Binder replacements against a YraN family protein

The target is a YraN family protein from unclassified Glaciecola.

Target sequence: MLSNQYLASNRGYTAEQKAKSYLEQHSLVFIEQNFKSKVSEIDLIMRDQEQLVFVEVKFRKNASHGSAAEQFTKSKRNKLEKAIYYYLLKNKLNAFHTSFRIDVVAIDAEKVNWIKNV

Starting minibinder: MEELFSFLDEDERRLLLEMFREMKRLGLDDRAKEFERALARAVKKTSREEFRRLIRSFYRIYNALEEIGEPTRDLYERFYSQVAEEMKRRVRR

Modelled complex:
């Protein structure tokens, strides 16, 4: 019998796996997940042709259309961007010339809301 | 900072001085000399707006390194190597 702690952890992992599968079905290529830095964690790192896509995955109990982008605050975006530059330099990619964007994937039960270029 | 950069505001000039001093603190003296020469060339070969955009791109990445925890000397060296490459690209014609 799994504890509530384990079920909550599996739920977060399941949301990230759903987001990964959804994006792969839309022709994005998986690179890495759960890249950690001191200031932030990058949930998914994908590639859309030549462009790196850094993905924030959100799971919601209640459907709330249009709120995912509003909850991705400027402060959270700034922290993620710093983690992205750290990722680029750590992986010997050019921080000035590597094309990237930030996407949000919000999962409300079975529905996936993909918000590009936030 | 030299009169060539008098059009920059105080914060922009402070960033350039901070990057220069940090390179010397890390023992990257050759990079620091290259940085200074490359800046002087870039400011003469680009518009003032292009030069400011270049400086802001340095600031964005530099700040990420300063706040990301304890970055290694190798990581700073990699950043400054890319800065040098970027400035050379701007003056190449």
């Amino acid at each position: 019998m799994l504890s509530n702690q384990y079920l909550a952890s599996n739920r977060g992992y399941t949301a990230e796996q759903k987001a990964k599968s959804y994006l792969e079905q839309h022709s994005l290529v998986f690179i890495e997940q759960n890249f950690k830095s001191k200031v932030s964690e990058i949930d998914l790192i994908m590639r859309d042709q030549e462009q790196l896509v850094f993905v924030e995955v959100k799971f919601r109990k209640n459907a709330s259309h249009g709120s995912a982008a509003e909850q991705f605050t400027k402060s959270k975006r700034n922290k993620l961007e710093k983690a992205i530059y750290y990722y680029l330099l750590k992986n010997k990619l050019n921080a000035f010339h590597t094309s990237f964007r930030i996407d949000v994937v919000a999962i409300d039960a079975e529905k996936v809301n993909w918000i590009k270029n936030v | 900072m030299e009169e060539l950069f008098s059009f920059l505001d105080e914060d922009e000039r402070r960033l350039l001085l901070e990057m220069f001093r940090e390179m010397k603190r890390l023992g990257l003296d050759d990079r620091a000399k290259e940085f200074e020469r490359a800046l002087a060339r870039a400011v003469k070969k680009t518009s003032r707006e292009e030069f400011r955009r270049l400086i802001r791109s340095f600031y964005r990445i530099y700040n990420a390194l300063e706040e990301i925890g304890e970055p290694t000397r190798d990581l700073y060296e990699r950043f400054y190597s890319q800065v040098a490459e970027e400035m050379k690209r701007r003056v190449r014609r």

Structures and outcomes here are computed rather than measured, each effect reflecting how the interface scores in a predicted model.

1. What do the binder replacements p.Arg78Tyr, p.Gln82Asn and p.Glu86Asp do? Arg78 hydrogen-bonds to the backbone of target Leu89, Gln82 to that of target Leu93 and Ala95, and Glu86 to target His97. The variant scores far below its parent, the starting design. Tyr78 bonds to the target's Lys92 backbone instead, Asn82 loses the Leu93 bond, and Asp86 still bonds to His97 but stops packing against it. The shorter side chains at 82 and 86 may lack the reach for this loop.

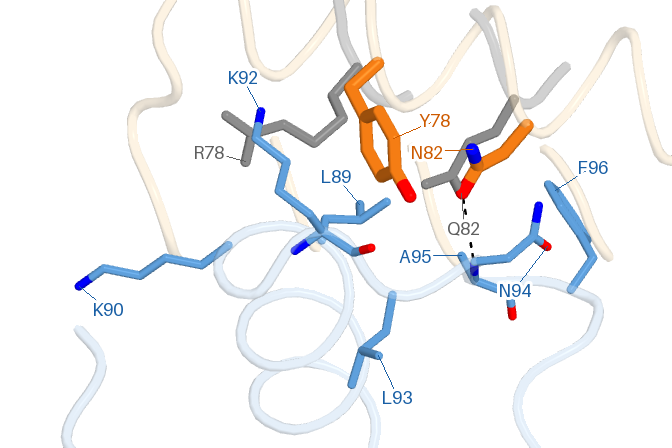
Binder p.Gln82Asn and p.Arg78Tyr near target Leu89, Lys92, Leu93 and Ala95, with old side chains gray, new ones orange and target residues blue. Throughout, dashed lines are the polar contacts of just the one model drawn; only those that persist from model to model count as bonds in the text.

2. How do p.Ser57Asp and p.Gln82Leu fare? Ser57 lies against target Phe96, while Gln82 hydrogen-bonds to the backbone of that loop. Together they score below the parent. Asp57 only grazes Phe96, and Leu82 packs against the loop without bonding to it. Leucine cannot replace an amide's hydrogen bonds, and a carboxylate probably makes a poor neighbor for the ring.

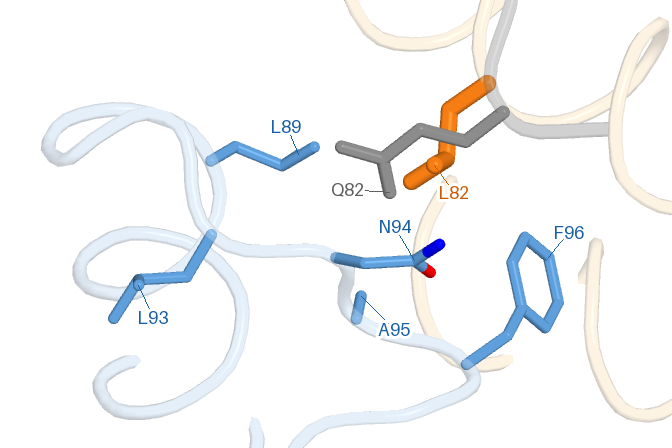
Binder p.Gln82Leu beside target Leu93, Asn94, Ala95 and Phe96.

3. What follows from p.Asp11Glu, p.Ala64Gly and p.Ile68Gly? Asp11 has no lasting target contact, Ala64 rests on target Lys82 and Tyr85, and Ile68 on target Val39 and Tyr86. This design scores above the parent and takes its place, carrying all three replacements forward. Glu11 stays off the interface and Gly64 only brushes the target, but Gly68 forms a backbone-to-backbone hydrogen bond with target Lys38. Removing side chains may let the end of helix 3 approach that loop.

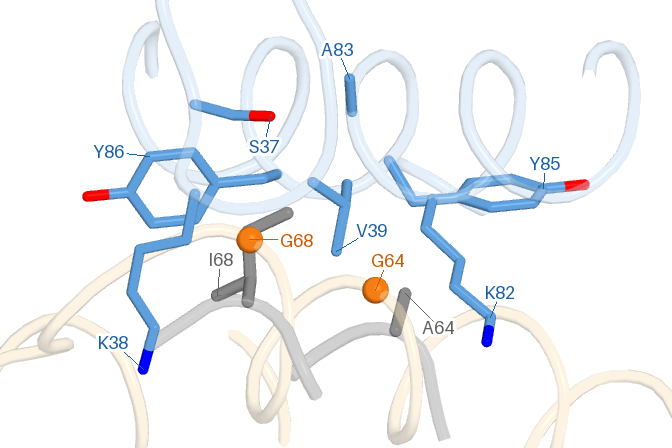
Binder p.Ile68Gly and p.Ala64Gly near target Lys38, Val39, Lys82, Tyr85 and Tyr86.

4. What about p.Ser57Val, p.Arg60Gln and p.Arg78Met? Ser57 touches target Phe96, Arg60 skims target Glu81 and Tyr85, and Arg78 bonds to the target's Leu89 backbone. The result scores well below the parent. Val57 keeps the Phe96 contact and Gln60 hydrogen-bonds to Glu81, while Met78 only packs against target Lys92. Methionine's side chain has no hydrogen-bond donor, so the missing backbone bond is a plausible cost.

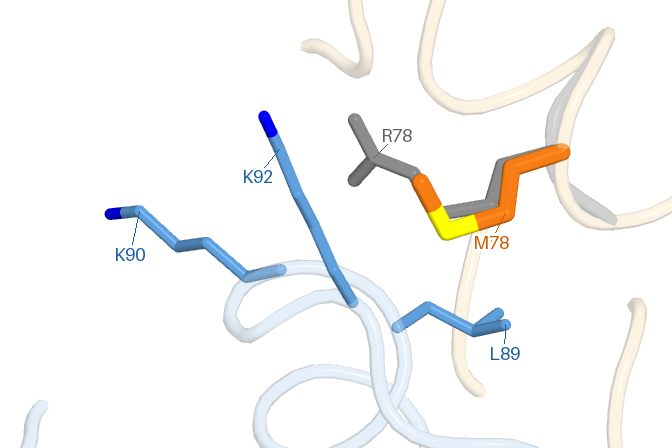
Binder p.Arg78Met near target Leu89, Lys90 and Lys92.

5. Where do p.Phe58Asp, p.Gly68Leu and p.Leu75Ala lead? Phe58 contacts target Phe96, Gly68 bonds to target Lys38, and Leu75 sits against target Tyr86 and Leu89. This step scores far below the parent, and the model cannot place the binder reliably. Stripping two hydrophobic contacts while restoring bulk at 68 could explain it, though the effects cannot be separated.

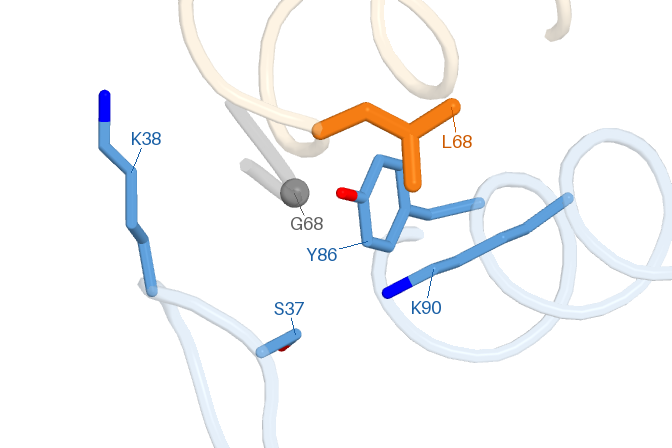
Binder p.Gly68Leu, laid onto the parent's pose, near target Ser37, Lys38 and Tyr86.

6. How does the pair p.Ser57Val and p.Phe79Met compare? Ser57 meets target Phe96, and Phe79 meets target Leu89. The pair scores above the parent, and both are kept in the new parent. Each position retains its partner. Binder Leu54 now reaches Phe96 as Phe58 and Gln82 ease off it, and binder Arg60 and Arg78 gain packing on target Tyr85 and Leu89, respectively. Nonpolar valine and flexible methionine may fit this hydrophobic patch more snugly, but neither is tested alone.

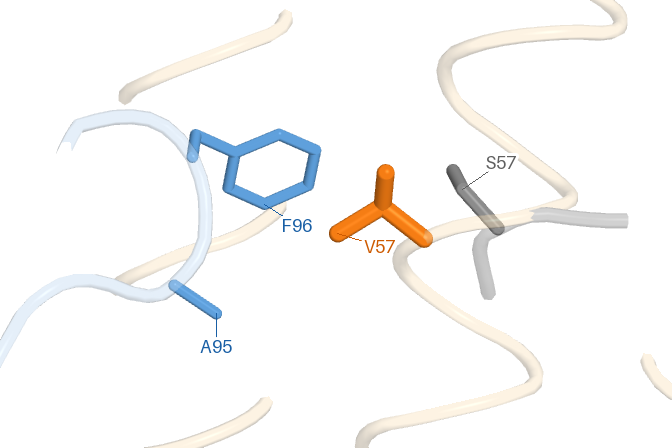
Binder p.Ser57Val beside target Ala95 and Phe96.

7. What happens with p.Arg41Gln and p.Pro71Gly? Neither Arg41, in helix 2, nor Pro71, in the loop between helices 3 and 4, touches the target consistently. The variant scores below the parent. The new residues also stay clear, so contacts do not explain the drop. Glycine in place of proline might loosen the link between the two interface helices.

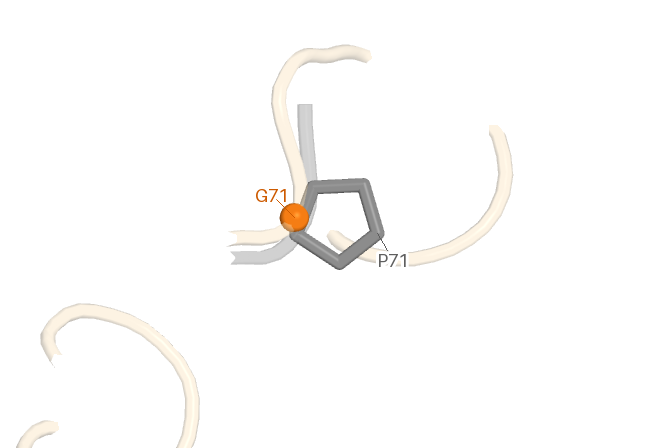
Binder p.Pro71Gly, with no target residue near enough to draw.

8. What is the effect of p.Ile61Val, p.Glu67Asp and p.Gly68Glu? Ile61 packs against target Tyr85, Leu89 and Ala95, Glu67 forms a salt bridge with target Lys82, and Gly68 bonds to target Lys38. The combination scores far below the parent. Asp67 preserves the salt bridge, but Val61 holds only Tyr85. Glu68 hydrogen-bonds to target Ser37 and the Lys38 backbone, yet the backbone-to-backbone bond is gone. Thinner hydrophobic packing and a crowded helix end are both plausible causes.

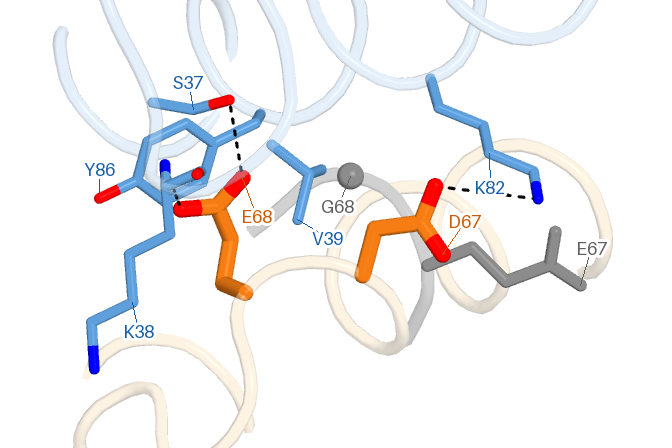
Binder p.Gly68Glu and p.Glu67Asp near target Ser37, Lys38, Val39 and Lys82, with the old binder laid onto the new pose.

9. How do p.Arg60Gln, p.Ile61Leu and p.Leu75Glu work out? Arg60 now has a salt bridge to target Glu81, Ile61 covers the patch around target Tyr85, and Leu75 touches target Leu89. They score below the parent. Leu61 keeps isoleucine's partners, Gln60 gives up the bridge, and Glu75 trades Leu89 for a salt bridge to target Lys90. Binder Arg78 also loses its bond to the Lys90 backbone. The new charge pair apparently does not repay these losses.

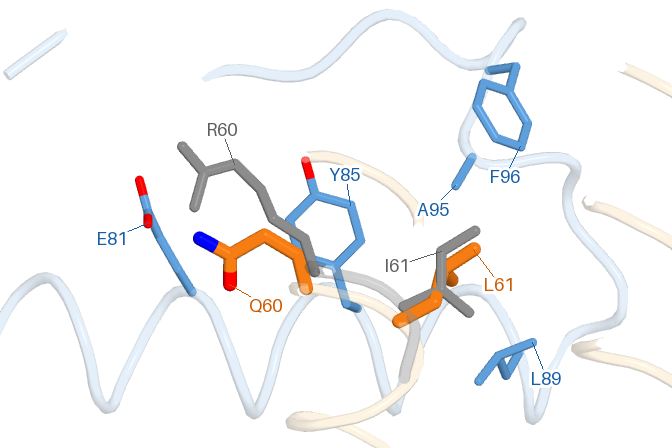
Binder p.Ile61Leu and p.Arg60Gln near target Glu81, Tyr85, Leu89 and Ala95.

10. What if p.Arg60Gln and p.Leu75Glu come with p.Asn63Leu? Arg60 and Leu75 engage target Glu81 and Leu89, whereas Asn63 has no regular partner. This set scores well below the parent. Leu63 leans on target Lys82, Gln60 again lacks the salt bridge, and Glu75 scarcely reaches target Leu89 or Lys90. With no charge pair at 75 this time, the same losses may go uncompensated.

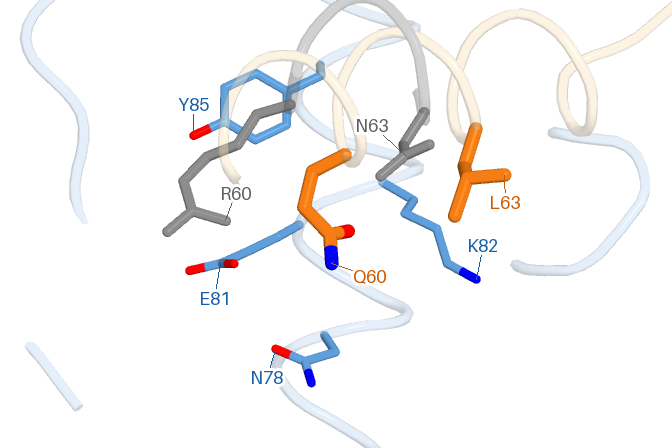
Binder p.Arg60Gln and p.Asn63Leu near target Glu81, Lys82 and Tyr85.

11. What do p.Phe58Ala and p.Asn63Leu bring? Phe58 only grazes target Phe96 in this parent, and Asn63 makes no stable contact. The design scores below the parent. Ala58 remains marginal, and Leu63 again packs against target Lys82. The contacts offer no clear reason, although a new hydrophobic touch evidently need not help.

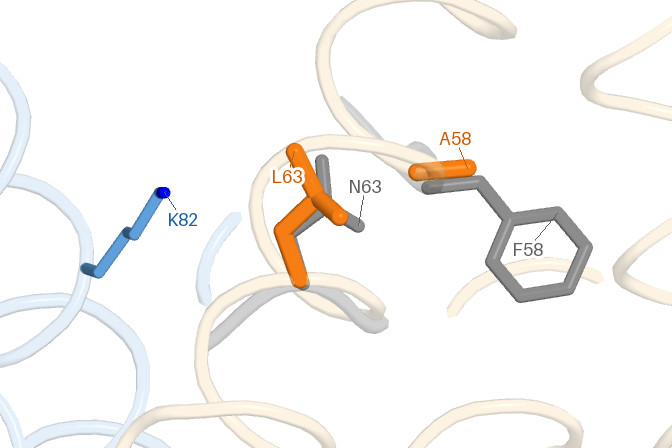
Binder p.Asn63Leu and p.Phe58Ala, with target Lys82.

12. How does the binder respond to p.Gly69Ala, p.Gln82Lys and p.Arg89Gln? Gly69 brushes target Lys38 and Tyr86, Gln82 bonds to the backbone of target Leu93 and Ala95, and Arg89 rests on target His97. It scores far below the parent, with no dependable binding arrangement predicted. Lysine can donate hydrogen bonds but, unlike glutamine, cannot accept them, and alanine may restrict the turn after helix 3.

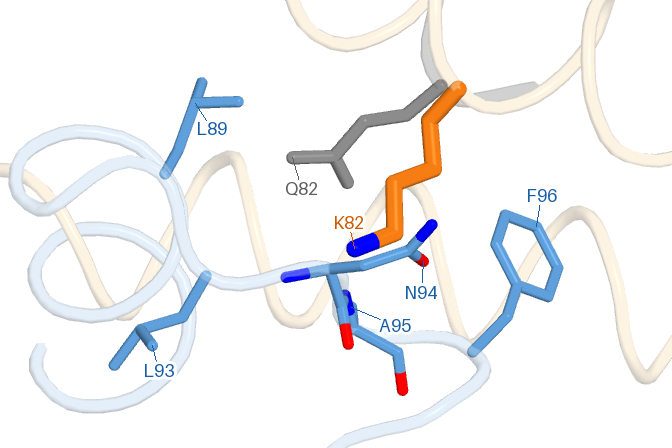
Binder p.Gln82Lys, laid onto the parent's pose, beside target Leu93, Asn94 and Ala95.

13. What comes of p.Leu65Ala and p.Glu86Tyr? Leu65 packs against target Leu89, and Glu86 lies on target Phe96 while bonding to His97. These replacements score well below the parent. Ala65 hardly reaches Leu89, and Tyr86 on the binder keeps Phe96 but loses His97. The binder's Glu67 salt bridge and Gly68 backbone bond vanish too, suggesting that the disturbance spreads across the interface.

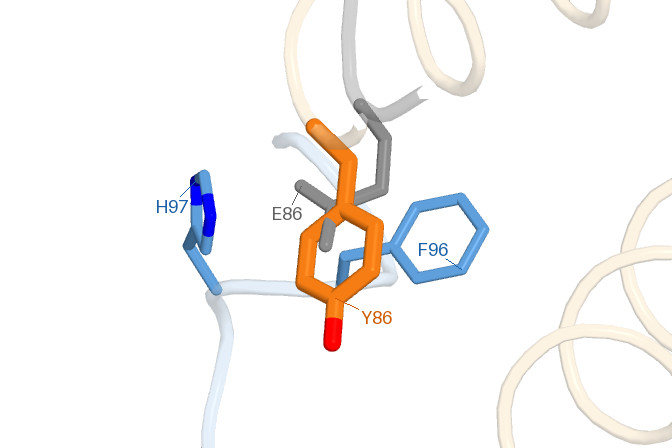
Binder p.Glu86Tyr beside target Phe96 and His97.

14. How about p.Leu54Glu, p.Leu75Val and p.Arg90Ala? Leu54 packs against target Phe96, Leu75 against target Leu89, and Arg90 just skims Phe96. The variant scores far below the parent. Glu54 barely meets the ring and Ala90 is out of contact. Val75 still touches Leu89, but binder Ile61 and Arg78 no longer pack against it. A charge beside Phe96 and a shorter residue at 75 probably weaken the hydrophobic cover.

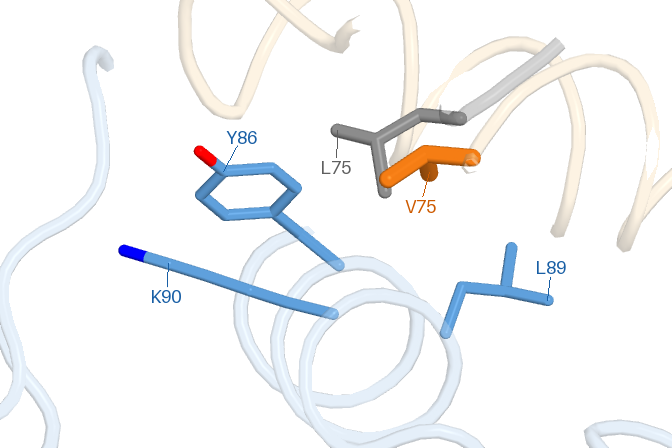
Binder p.Leu75Val near target Tyr86, Leu89 and Lys90.

15. Do p.Phe58Leu, p.Glu67Tyr and p.Arg78Phe change the picture? Phe58 is marginal at target Phe96, Glu67 pairs with target Lys82, and Arg78 bonds to the backbone of target Leu89 and Lys90. The step scores far below the parent and leaves the binder's placement uncertain. Tyrosine cannot supply the salt bridge, nor phenylalanine the hydrogen bonds, so two polar anchors are presumably lost together.

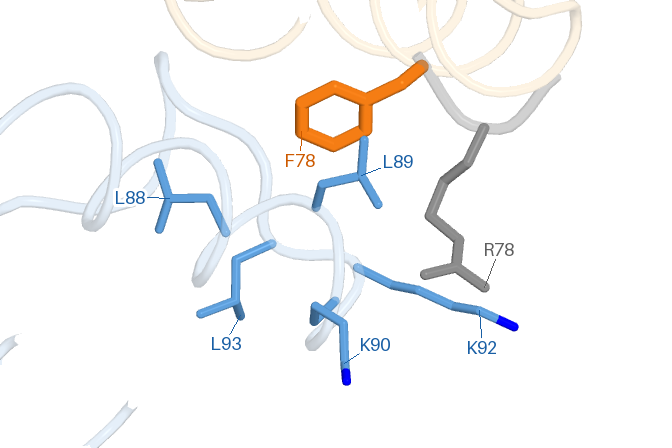
Binder p.Arg78Phe near target Leu89, Lys90 and Lys92.

16. What results from p.Gly69Gln with p.Glu86Val? Gly69 lightly touches target Lys38 and Tyr86, while Glu86 contacts target Phe96 and His97. Again the design scores far below the parent, without a trustworthy pose. Valine's side chain cannot bond to His97 and suits helices poorly. Position 69 may also need glycine's flexibility, as suspected in step 12.

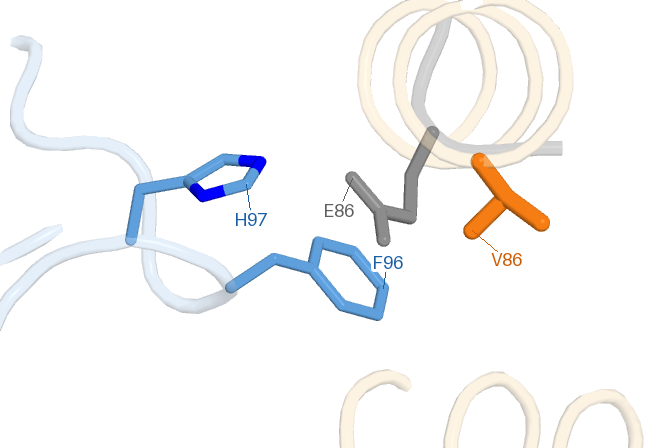
Binder p.Glu86Val, laid onto the parent's pose, beside target Phe96 and His97.

17. And if p.Phe58Ala is paired with p.Ile61Leu? Phe58 grazes target Phe96, and Ile61 contacts target Tyr85, Leu89 and Ala95. The pair scores about level with the parent, which is retained. Both positions keep their contacts, so leucine seems an adequate stand-in and the ring at 58 dispensable. That points toward Leu63 as the liability in step 11, unless Leu61 masks a loss here.

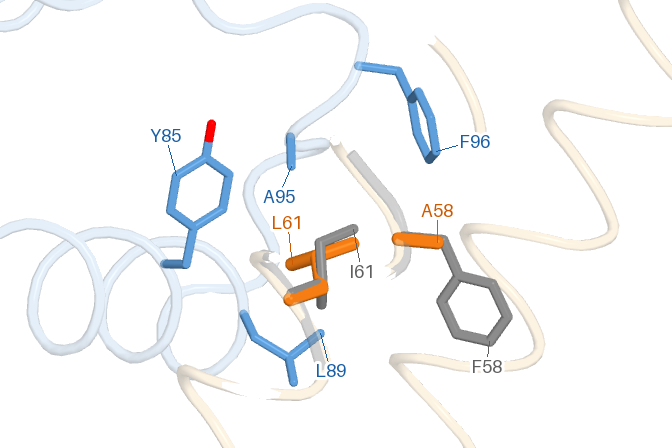
Binder p.Ile61Leu and p.Phe58Ala near target Tyr85, Leu89, Ala95 and Phe96.

18. What do p.Arg60Leu, p.Gly68Asp and p.Leu75Tyr do together? The old residues provide the salt bridge to target Glu81, the backbone bond to target Lys38 and packing on target Leu89. The variant scores well below the parent. Asp68 hydrogen-bonds along target Ser37 to Ser40, and Tyr75 spreads over target Tyr86, Leu89 and Lys90. However, Leu60 forms no salt bridge, binder Ile61 leaves Leu89, and binder Arg78 loses its Lys90 bond. The added contacts may come at the expense of more useful ones.

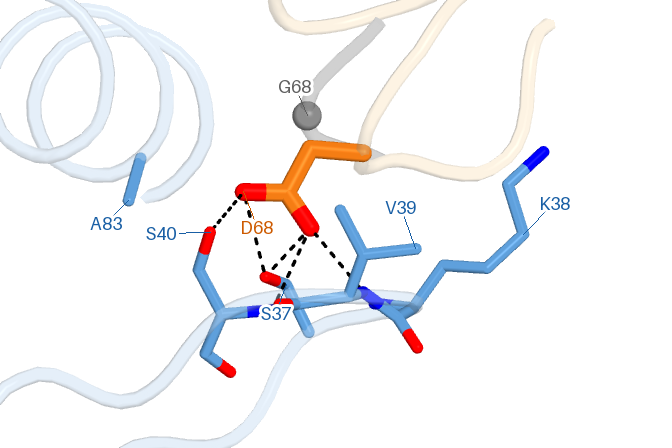
Binder p.Gly68Asp beside target Ser37, Lys38, Val39 and Ser40.

19. What is the outcome of p.Glu49Arg with p.Arg78Met? Glu49 has no sustained target contact, while Arg78 bonds to the backbone of target Leu89 and Lys90, close to the like-charged Lys92. This design scores far below the parent. Arg49 stays off the target, and Met78 retains only packing on Lys92. An indirect effect from position 49 is possible, but the backbone bonds likely outweigh any repulsion that arginine brings.

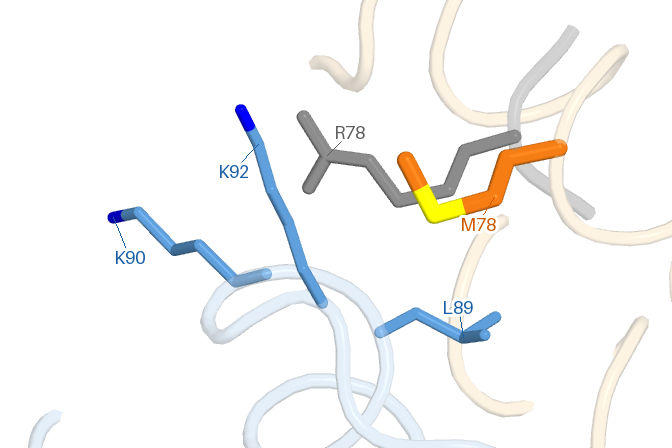
Binder p.Arg78Met beside target Leu89, Lys90 and Lys92.

The best design overall comes from step 6. It carries p.Asp11Glu, p.Ser57Val, p.Ala64Gly, p.Ile68Gly and p.Phe79Met, scores above the starting design, and has a confidently predicted interface.

Final minibinder: MEELFSFLDEEERRLLLEMFREMKRLGLDDRAKEFERALARAVKKTSREEFRRLIRVFYRIYNGLEEGGEPTRDLYERMYSQVAEEMKRRVRR

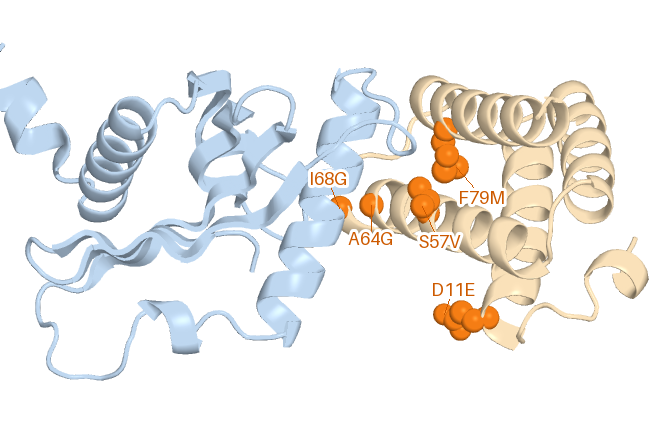
The whole final complex, with the target pale blue, the binder pale orange and side chains that differ from the start as orange spheres.

The predictions favor a hydrophobic face on binder helices 3 and 4. Ile61, Leu65, Leu75 and Met79 gather around target Leu89, with Ile61 also covering Tyr85, while binder Leu54, Val57 and Val83 meet target Phe96. Medium-sized nonpolar side chains suit these sites. Leucine at 61 with alanine at 58 appears tolerated.

Around that face, the models favor long polar side chains: Arg60 for target Glu81, Glu67 for target Lys82, Arg78 for the target's Leu89 and Lys90 backbone, Gln82 for its Leu93 and Ala95 backbone, and Glu86 for its His97. Near target Lys38 they favor glycine at binder positions 68 and 69.

Because replacements always come in groups, individual roles remain inferences. The predictions argue against adding bulk at 68 or 69, shrinking or charging the residues that pack on target Leu89 and Phe96, and trading the polar anchors, especially Arg78, for hydrophobic contact.